User: The target is a jacalin-type lectin domain-containing protein from leotiomyceta, possibly just one domain of it.

Target sequence: MTPLKTGTKAIVTNSDKGGSSGTAFTLTDNKIAVKKITVWVDNGSGGYSDRKLVKAIKLDWTDGKERERGNKTGTSYSFEFDDNEKVDSLDLWTGDRVDRIKLTTDGGRTFDHGGMDYTGGKGGTKHSEEVGNGILLGFDGRADSNELISLGAVFKEDSD

Starting nanobody, numbered sequentially: QVQLVESGGGSVQAGGSLRLSCAASGSLSDFIAVAWFRQAPGKGREGVAVILRKPDYADAVKGRFTISQDNAKNTLYLQMNSLKPEDTAMYYCAAADDDNLGISIDDPSGFAYWGQGTQVTVSS

Predicted complex (target, then binder):
Amino acid sequence: MTPLKTGTKAIVTNSDKGGSSGTAFTLTDNKIAVKKITVWVDNGSGGYSDRKLVKAIKLDWTDGKERERGNKTGTSYSFEFDDNEKVDSLDLWTGDRVDRIKLTTDGGRTFDHGGMDYTGGKGGTKHSEEVGNGILLGFDGRADSNELISLGAVFKEDSD
Amino acid sequence: QVQLVESGGGSVQAGGSLRLSCAASGSLSDFIAVAWFRQAPGKGREGVAVILRKPDYADAVKGRFTISQDNAKNTLYLQMNSLKPEDTAMYYCAAADDDNLGISIDDPSGFAYWGQGTQVTVSS
Repeated sequence: MTPLKTGTKAIVTNSDKGGSSGTAFTLTDNKIAVKKITVWVDNGSGGYSDRKLVKAIKLDWTDGKERERGNKTGTSYSFEFDDNEKVDSLDLWTGDRVDRIKLTTDGGRTFDHGGMDYTGGKGGTKHSEEVGNGILLGFDGRADSNELISLGAVFKEDSD
Repeated sequence: QVQLVESGGGSVQAGGSLRLSCAASGSLSDFIAVAWFRQAPGKGREGVAVILRKPDYADAVKGRFTISQDNAKNTLYLQMNSLKPEDTAMYYCAAADDDNLGISIDDPSGFAYWGQGTQVTVSS
């Protein structure tokens, strides 16, 4: 998948990681930076009830808008970027659901939440996202009324 | 301001096909999402198909309907095959530009531009 490029600025769109059920969404306008990430971590529904998942995500953007997807149950965790703080890495652990999200920043900070059980094949497969120039714009993904199903990060990219 | 105009609706027997078109007065490639919605009598407007990075569909139409976009003609299409009486509805073309945040076909309020609709009637 080649990232989408525009005339003066480009973005990096990572393919969705996770399941293929639910309904597609985008949580980005491809322009405005995310200010704050909130995730909810809880046991999954149905056949996933024996493991912790990232059940929902909420984004607050620098222009004051906020939006969310998924099922906001369990414990919430938040990360608010400092001014000019950029993402160094973003990893997602997924199978048919989103198990864990981890990001690190050039400010030396880490946000790491979700299921941590990697013994016996539980806890999903790790996917490292392309982070472009480190400015997070949002996420694409899939969700239903019970769960956040998949995520793919969207980042800004410098033009040459 | 972009205008959207649907065409191609009509009456067809169950099992038949129709192709809807939506002509845009501006560039469709500038939108973050383009979609078809429908509304049956006495029901709310429901999402049918969207192009959001890639095509996605409501469960009720998966495998039967295909959304596509021709940027050279600024036209959005909905190919509807194997039509059923429950597909009877007014069909609307919709678009969301980069001022619209948080787009999903589950939420019509995220789409800022709408056509006037074209009627599809499927008889048994």

Expert: All structures and outcomes here come from a structural model, so they are plausible predictions that no measurement has confirmed.

User: What does the first round's change, I105M in the binder's CDR3, do?

Expert: It is predicted to bind more tightly than the starting design. Isoleucine only grazes the target's T23, whereas methionine rests against it, probably because its longer, flexible side chain reaches further. This design becomes the reference.

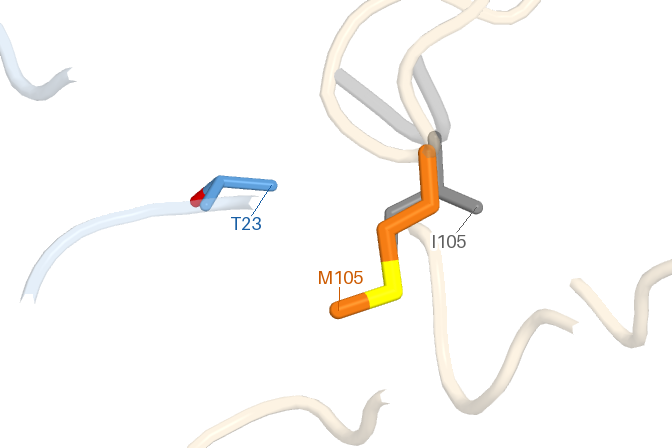
I105M beside target T23, with the old side chain gray, the new one orange and target residues blue. Only one of the repeated predictions is pictured each time, with dashes for its possible hydrogen bonds; only those that persist from model to model count as bonds in the text.

User: And D98W, also in CDR3?

Expert: That scores below the reference. Aspartate lies against the target's K31 and forms a salt bridge with it. Tryptophan touches the target's N30 instead, which apparently does not repay the lost charge pairing. D98 stays.

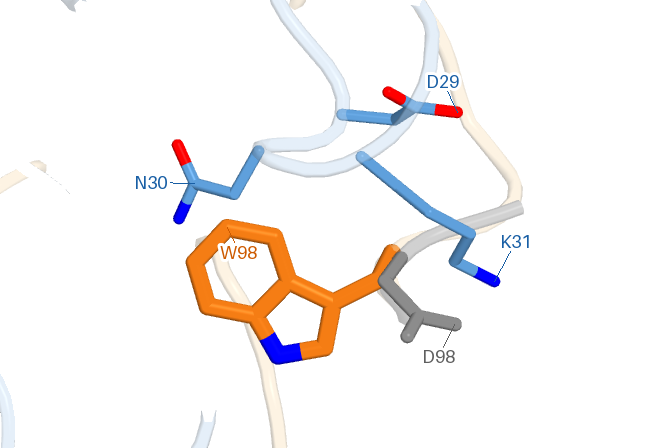
D98W with target D29, N30 and K31.

User: What happens with R53S in CDR2?

Expert: The modelled interface deteriorates sharply. Arginine hydrogen-bonds to the target's N30, forms a salt bridge with its D140 and touches its L4. With serine, the model cannot place the binder reliably, suggesting that R53 is an anchor. The change is dropped.

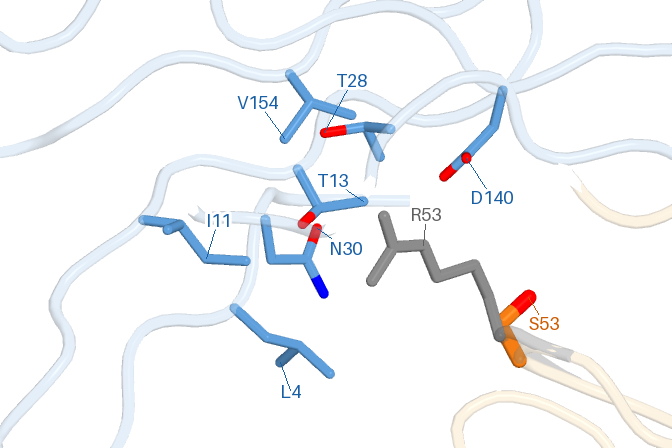
R53S with target L4, N30 and D140.

User: How about L52G, next door?

Expert: This design is predicted to bind much more weakly. Leucine sits against A24 and F25 on a target strand, while glycine keeps no lasting contact. The binder shifts, and its K54 pairs with the target's D16, but that seems a poor substitute for the nonpolar packing. L52 is kept.

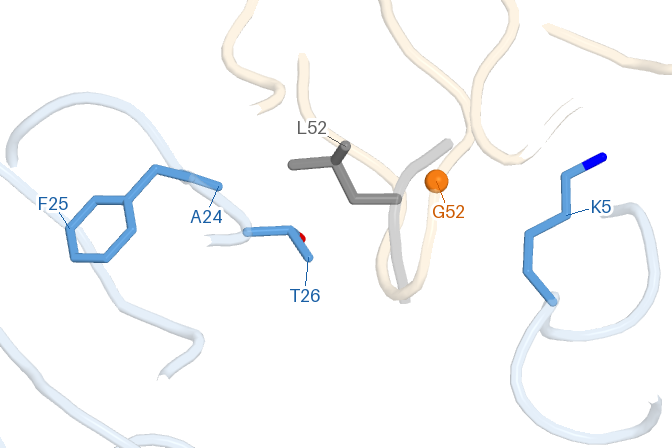
L52G with target A24, F25 and T26.

User: What about I32R in CDR1?

Expert: The modelled interface improves. Isoleucine simply leans on the target's D29. Arginine keeps that contact and adds hydrogen bonds to the target's T26 and the backbone of T28, so a long donor appears to suit this polar patch.

CDR3 adjusts too. The binder's L101 gains a backbone-to-backbone bond with target T28 but stops packing against target R67, and the backbone of binder G102 loses its bond to target R69. The reference now carries I105M+I32R.

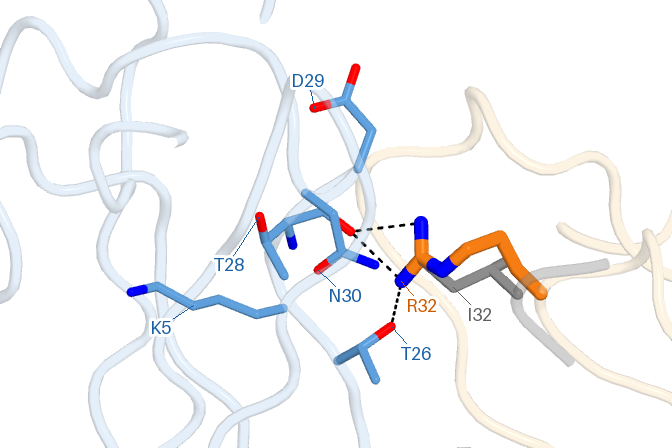
I32R with target T26, T28 and D29.

User: How does R32L compare at that position?

Expert: It scores below the reference. Leucine still touches the target's D29, but its side chain cannot hydrogen-bond to T26 or T28. The binder's L101 trades its backbone bond with target T28 for contacts with R67, and binder D98 settles against target K31, apparently without making up the loss. R32 stays.

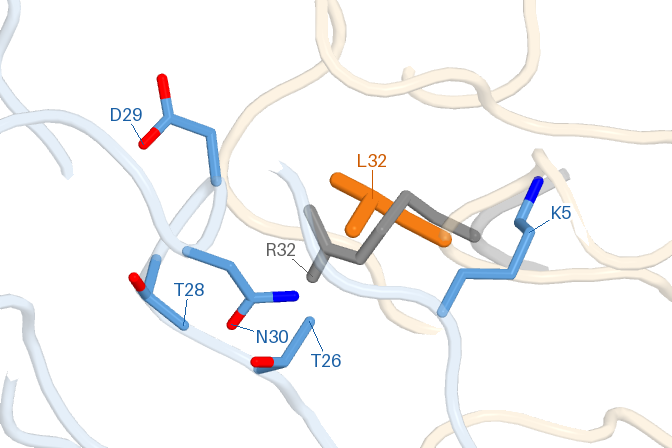
R32L with target T26, T28 and D29.

User: And R32S?

Expert: The prediction is weaker binding. Serine is polar but probably too short, and it holds none of arginine's contacts. Binder L101 again swaps its backbone bond from target T28 to R67, and the backbone of binder I103 gains a bond to target T26. The reference is unchanged.

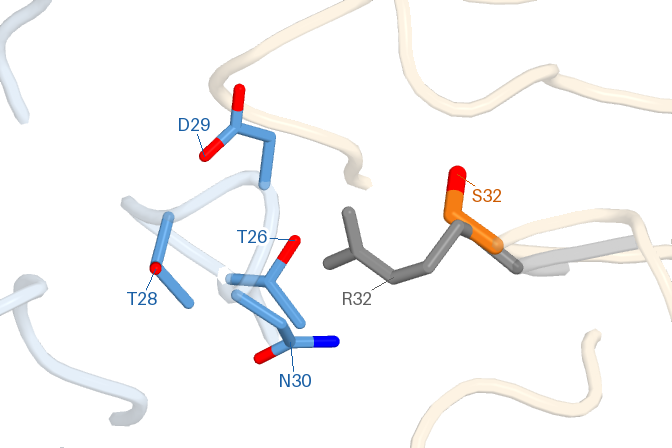
R32S with target T26, T28 and D29.

User: Back in CDR2, what does R53K give?

Expert: It scores far below the reference. Lysine preserves the salt bridge with the target's D140 but loses the hydrogen bond to N30 and the contact with T13. Elsewhere, the binder's R32 and S104 lose their bonds to target T26 and A24, although binder I103 gains one to T26. Positive charge alone seems insufficient, so arginine, whose broad tip can serve several partners, is retained.

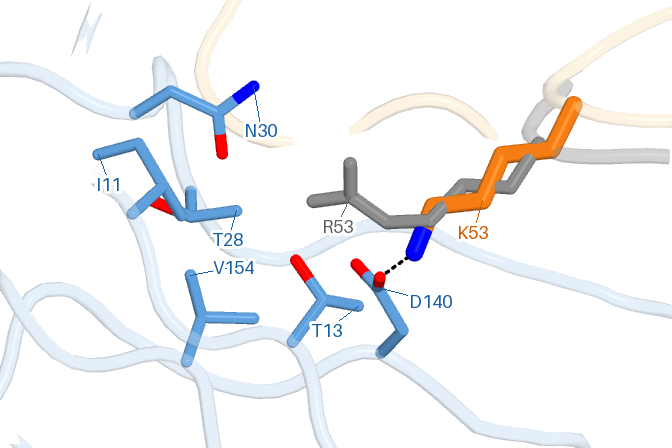
R53K with target T13, N30 and D140.

User: What about the same swap in CDR1, R32K?

Expert: The modelled interface deteriorates. Lysine hydrogen-bonds to the target's backbone at T28 and D29, but gives up arginine's bond to T26 and its packing against D29. Bridging the strand and the following loop may be what counts. R32 remains.

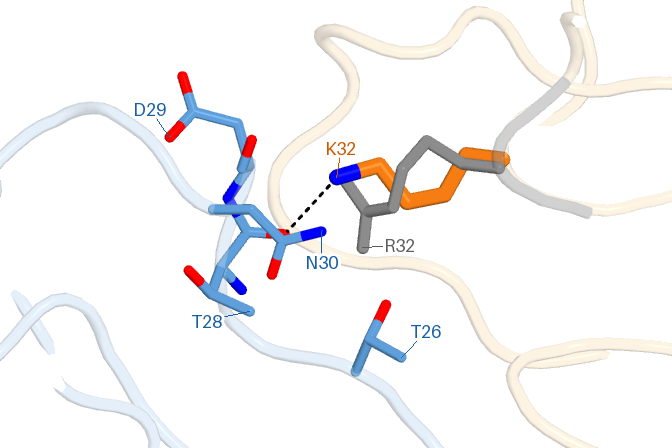
R32K with target T26, T28 and D29.

User: How does D56S in CDR2 fare?

Expert: Binding is predicted to be much weaker. Aspartate lies against the target's A24, hydrogen-bonds to its backbone and forms a salt bridge with target R142. Serine manages only a hydrogen bond to R142. The carboxylate probably ties both sites together, and D56 is kept.

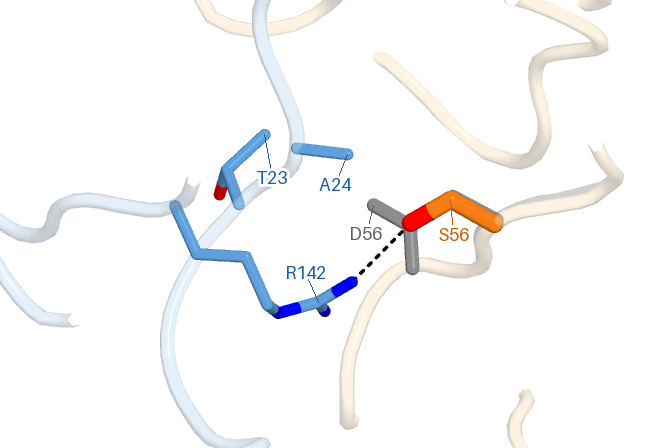
D56S with target A24 and R142.

User: What does G102Y do in CDR3?

Expert: It is predicted to bind more tightly. Glycine merely brushes the target's T26, L27 and R67. Tyrosine nestles against F25, L27, R67 and R69, and hydrogen-bonds to R69. A ring with a polar tip plausibly suits this mix of nonpolar side chains and arginines. The reference becomes I105M+I32R+G102Y.

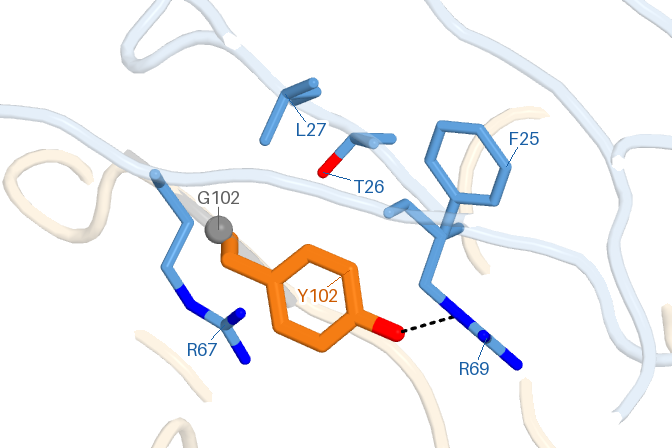
G102Y with target F25, L27, R67 and R69.

User: With that in place, what about R32I, restoring the starting residue?

Expert: The design scores far below the reference. Arginine bonds to the target's T26 and T28 and lies against D29 and N30, while isoleucine only skims them. The tyrosine evidently does not make those bonds dispensable, so R32 stays.

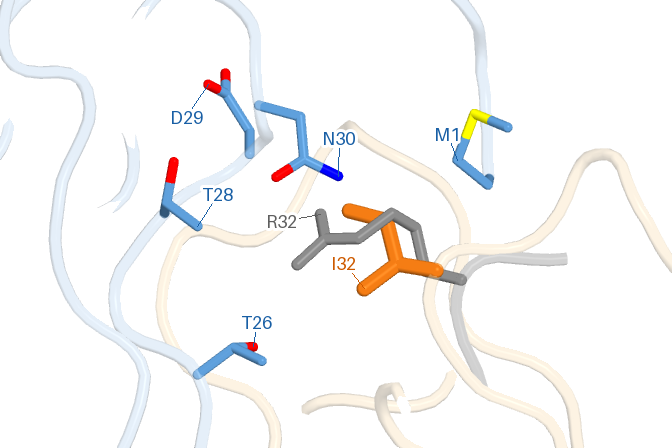
R32I with target T26, T28, D29 and N30.

User: And Y102Q?

Expert: It scores about level with the reference. Glutamine keeps the packing against the target's L27 and R67, but loses F25 and R69, hydrogen bond included. This suggests that filling the space beside L27 and R67 matters more than the ring itself. With no clear gain, Y102 remains.

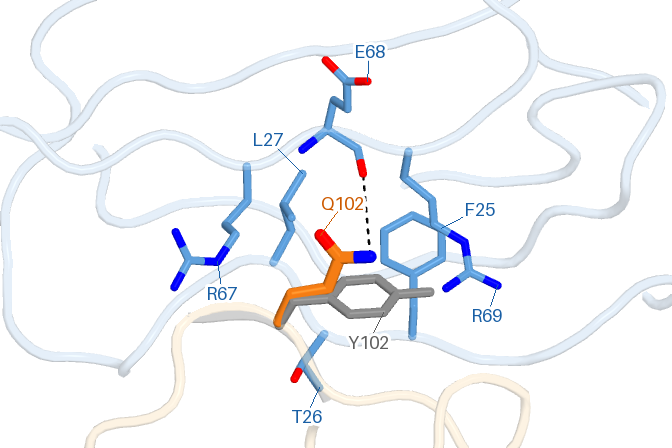
Y102Q with target F25, L27, R67 and R69.

User: What happens with its neighbor, L101K?

Expert: The modelled interface deteriorates markedly. Lysine retains leucine's backbone bond with target T28 and its packing against D29, W61 and K65, and even adds salt bridges to target D29 and D63. The contacts therefore do not explain the result. One possibility is the cost of confining a positive charge near W61 and K65. L101 is kept.

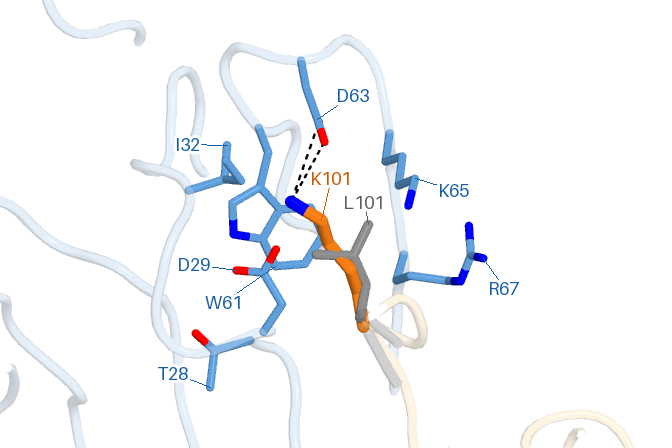
L101K with target D29, W61, D63 and K65.

User: How does L52Y in CDR2 turn out?

Expert: It is predicted to bind far more weakly. Leucine covers the target's A24, F25 and T26, but tyrosine touches only T26. The binder's I103 moves against T26, while its R32 loses the bond there. Taken with the glycine result, this points to a site that fits a medium-sized nonpolar side chain. L52 stays.

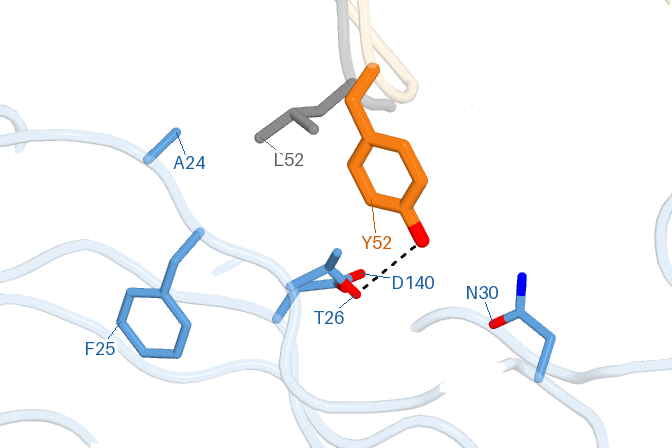
L52Y with target A24, F25 and T26.

User: What about D107N in CDR3?

Expert: Predicted binding is essentially unchanged. Aspartate forms a salt bridge with the target's R67, and asparagine makes no persistent contact. That bridge seems to contribute little, perhaps because water competes for it. The reference keeps D107.

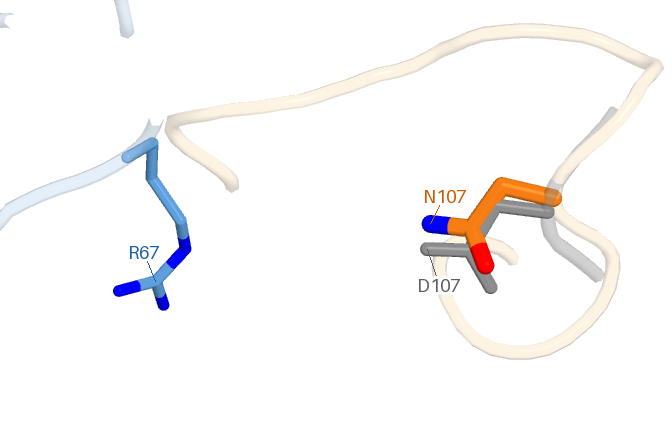
D107N with target R67.

User: And D99K, in the same loop?

Expert: The modelled interface is neither clearly better nor worse. Aspartate hardly reaches the target's D29, and lysine finds no regular partner. Reversing a charge probably matters little so far out on the edge. D99 remains.

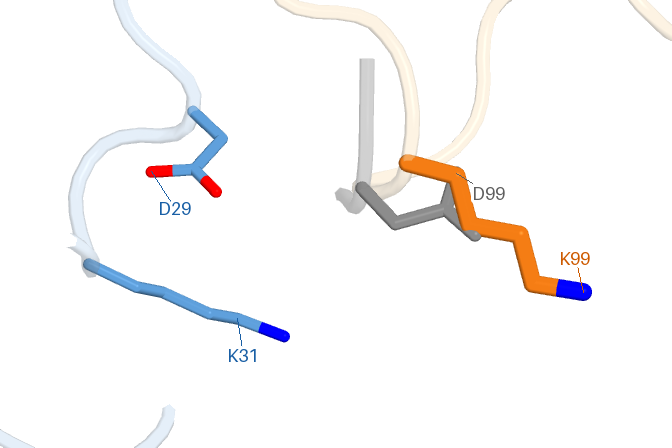
D99K with target D29 and K31.

User: What does R53G do in CDR2?

Expert: It scores far below the reference. Glycine loses all of arginine's contacts with the target's T13, N30 and D140. Binder D99 gains a salt bridge with target K31, and the backbone of binder I103 bonds to target T26, but these apparently cannot replace the anchor. R53 is retained.

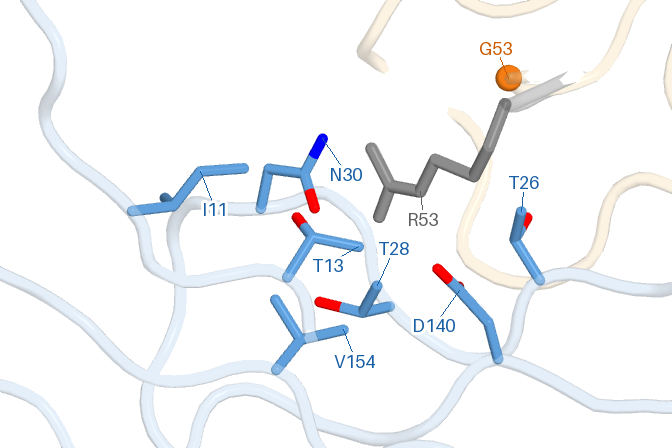
R53G with target T13, N30 and D140.

User: Which design comes out best overall?

Expert: It is I105M+I32R+G102Y, which scores far above the start and has a confidently modelled interface.

Final sequence: QVQLVESGGGSVQAGGSLRLSCAASGSLSDFRAVAWFRQAPGKGREGVAVILRKPDYADAVKGRFTISQDNAKNTLYLQMNSLKPEDTAMYYCAAADDDNLYISMDDPSGFAYWGQGTQVTVSS

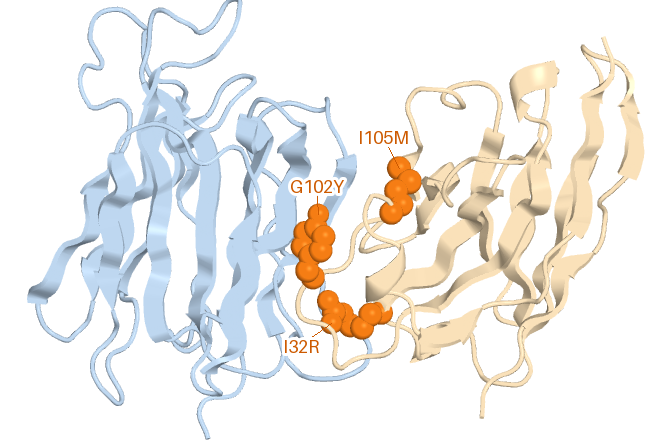
The whole final complex, with the target pale blue, the binder pale orange and the side chains that differ from the start as orange spheres.

User: What does this target want from a binder?

Expert: The predictions favor a binder that follows the target's strand and loop from T23 to K31, with CDR3 hydrogen-bonding to the target's backbone at A24, T26 and T28.

In CDR2, they favor leucine at 52 against the strand, arginine at 53 linking target N30 and D140, and aspartate at 56 linking target A24 and R142. In CDR1, they favor arginine at 32, reaching target T26 and T28. In CDR3, they favor aspartate at 98 for target K31, leucine at 101 beside target W61, tyrosine or glutamine at 102 against target L27 and R67, and methionine at 105 against target T23. Binder positions 99 and 107 appear tolerant.

The predictions argue against glycine or a bulky ring at 52, losing the negative charge at 56 or 98, and replacing either arginine, even with lysine. They also disfavor lysine at 101, where extra salt bridges come with much weaker predicted binding.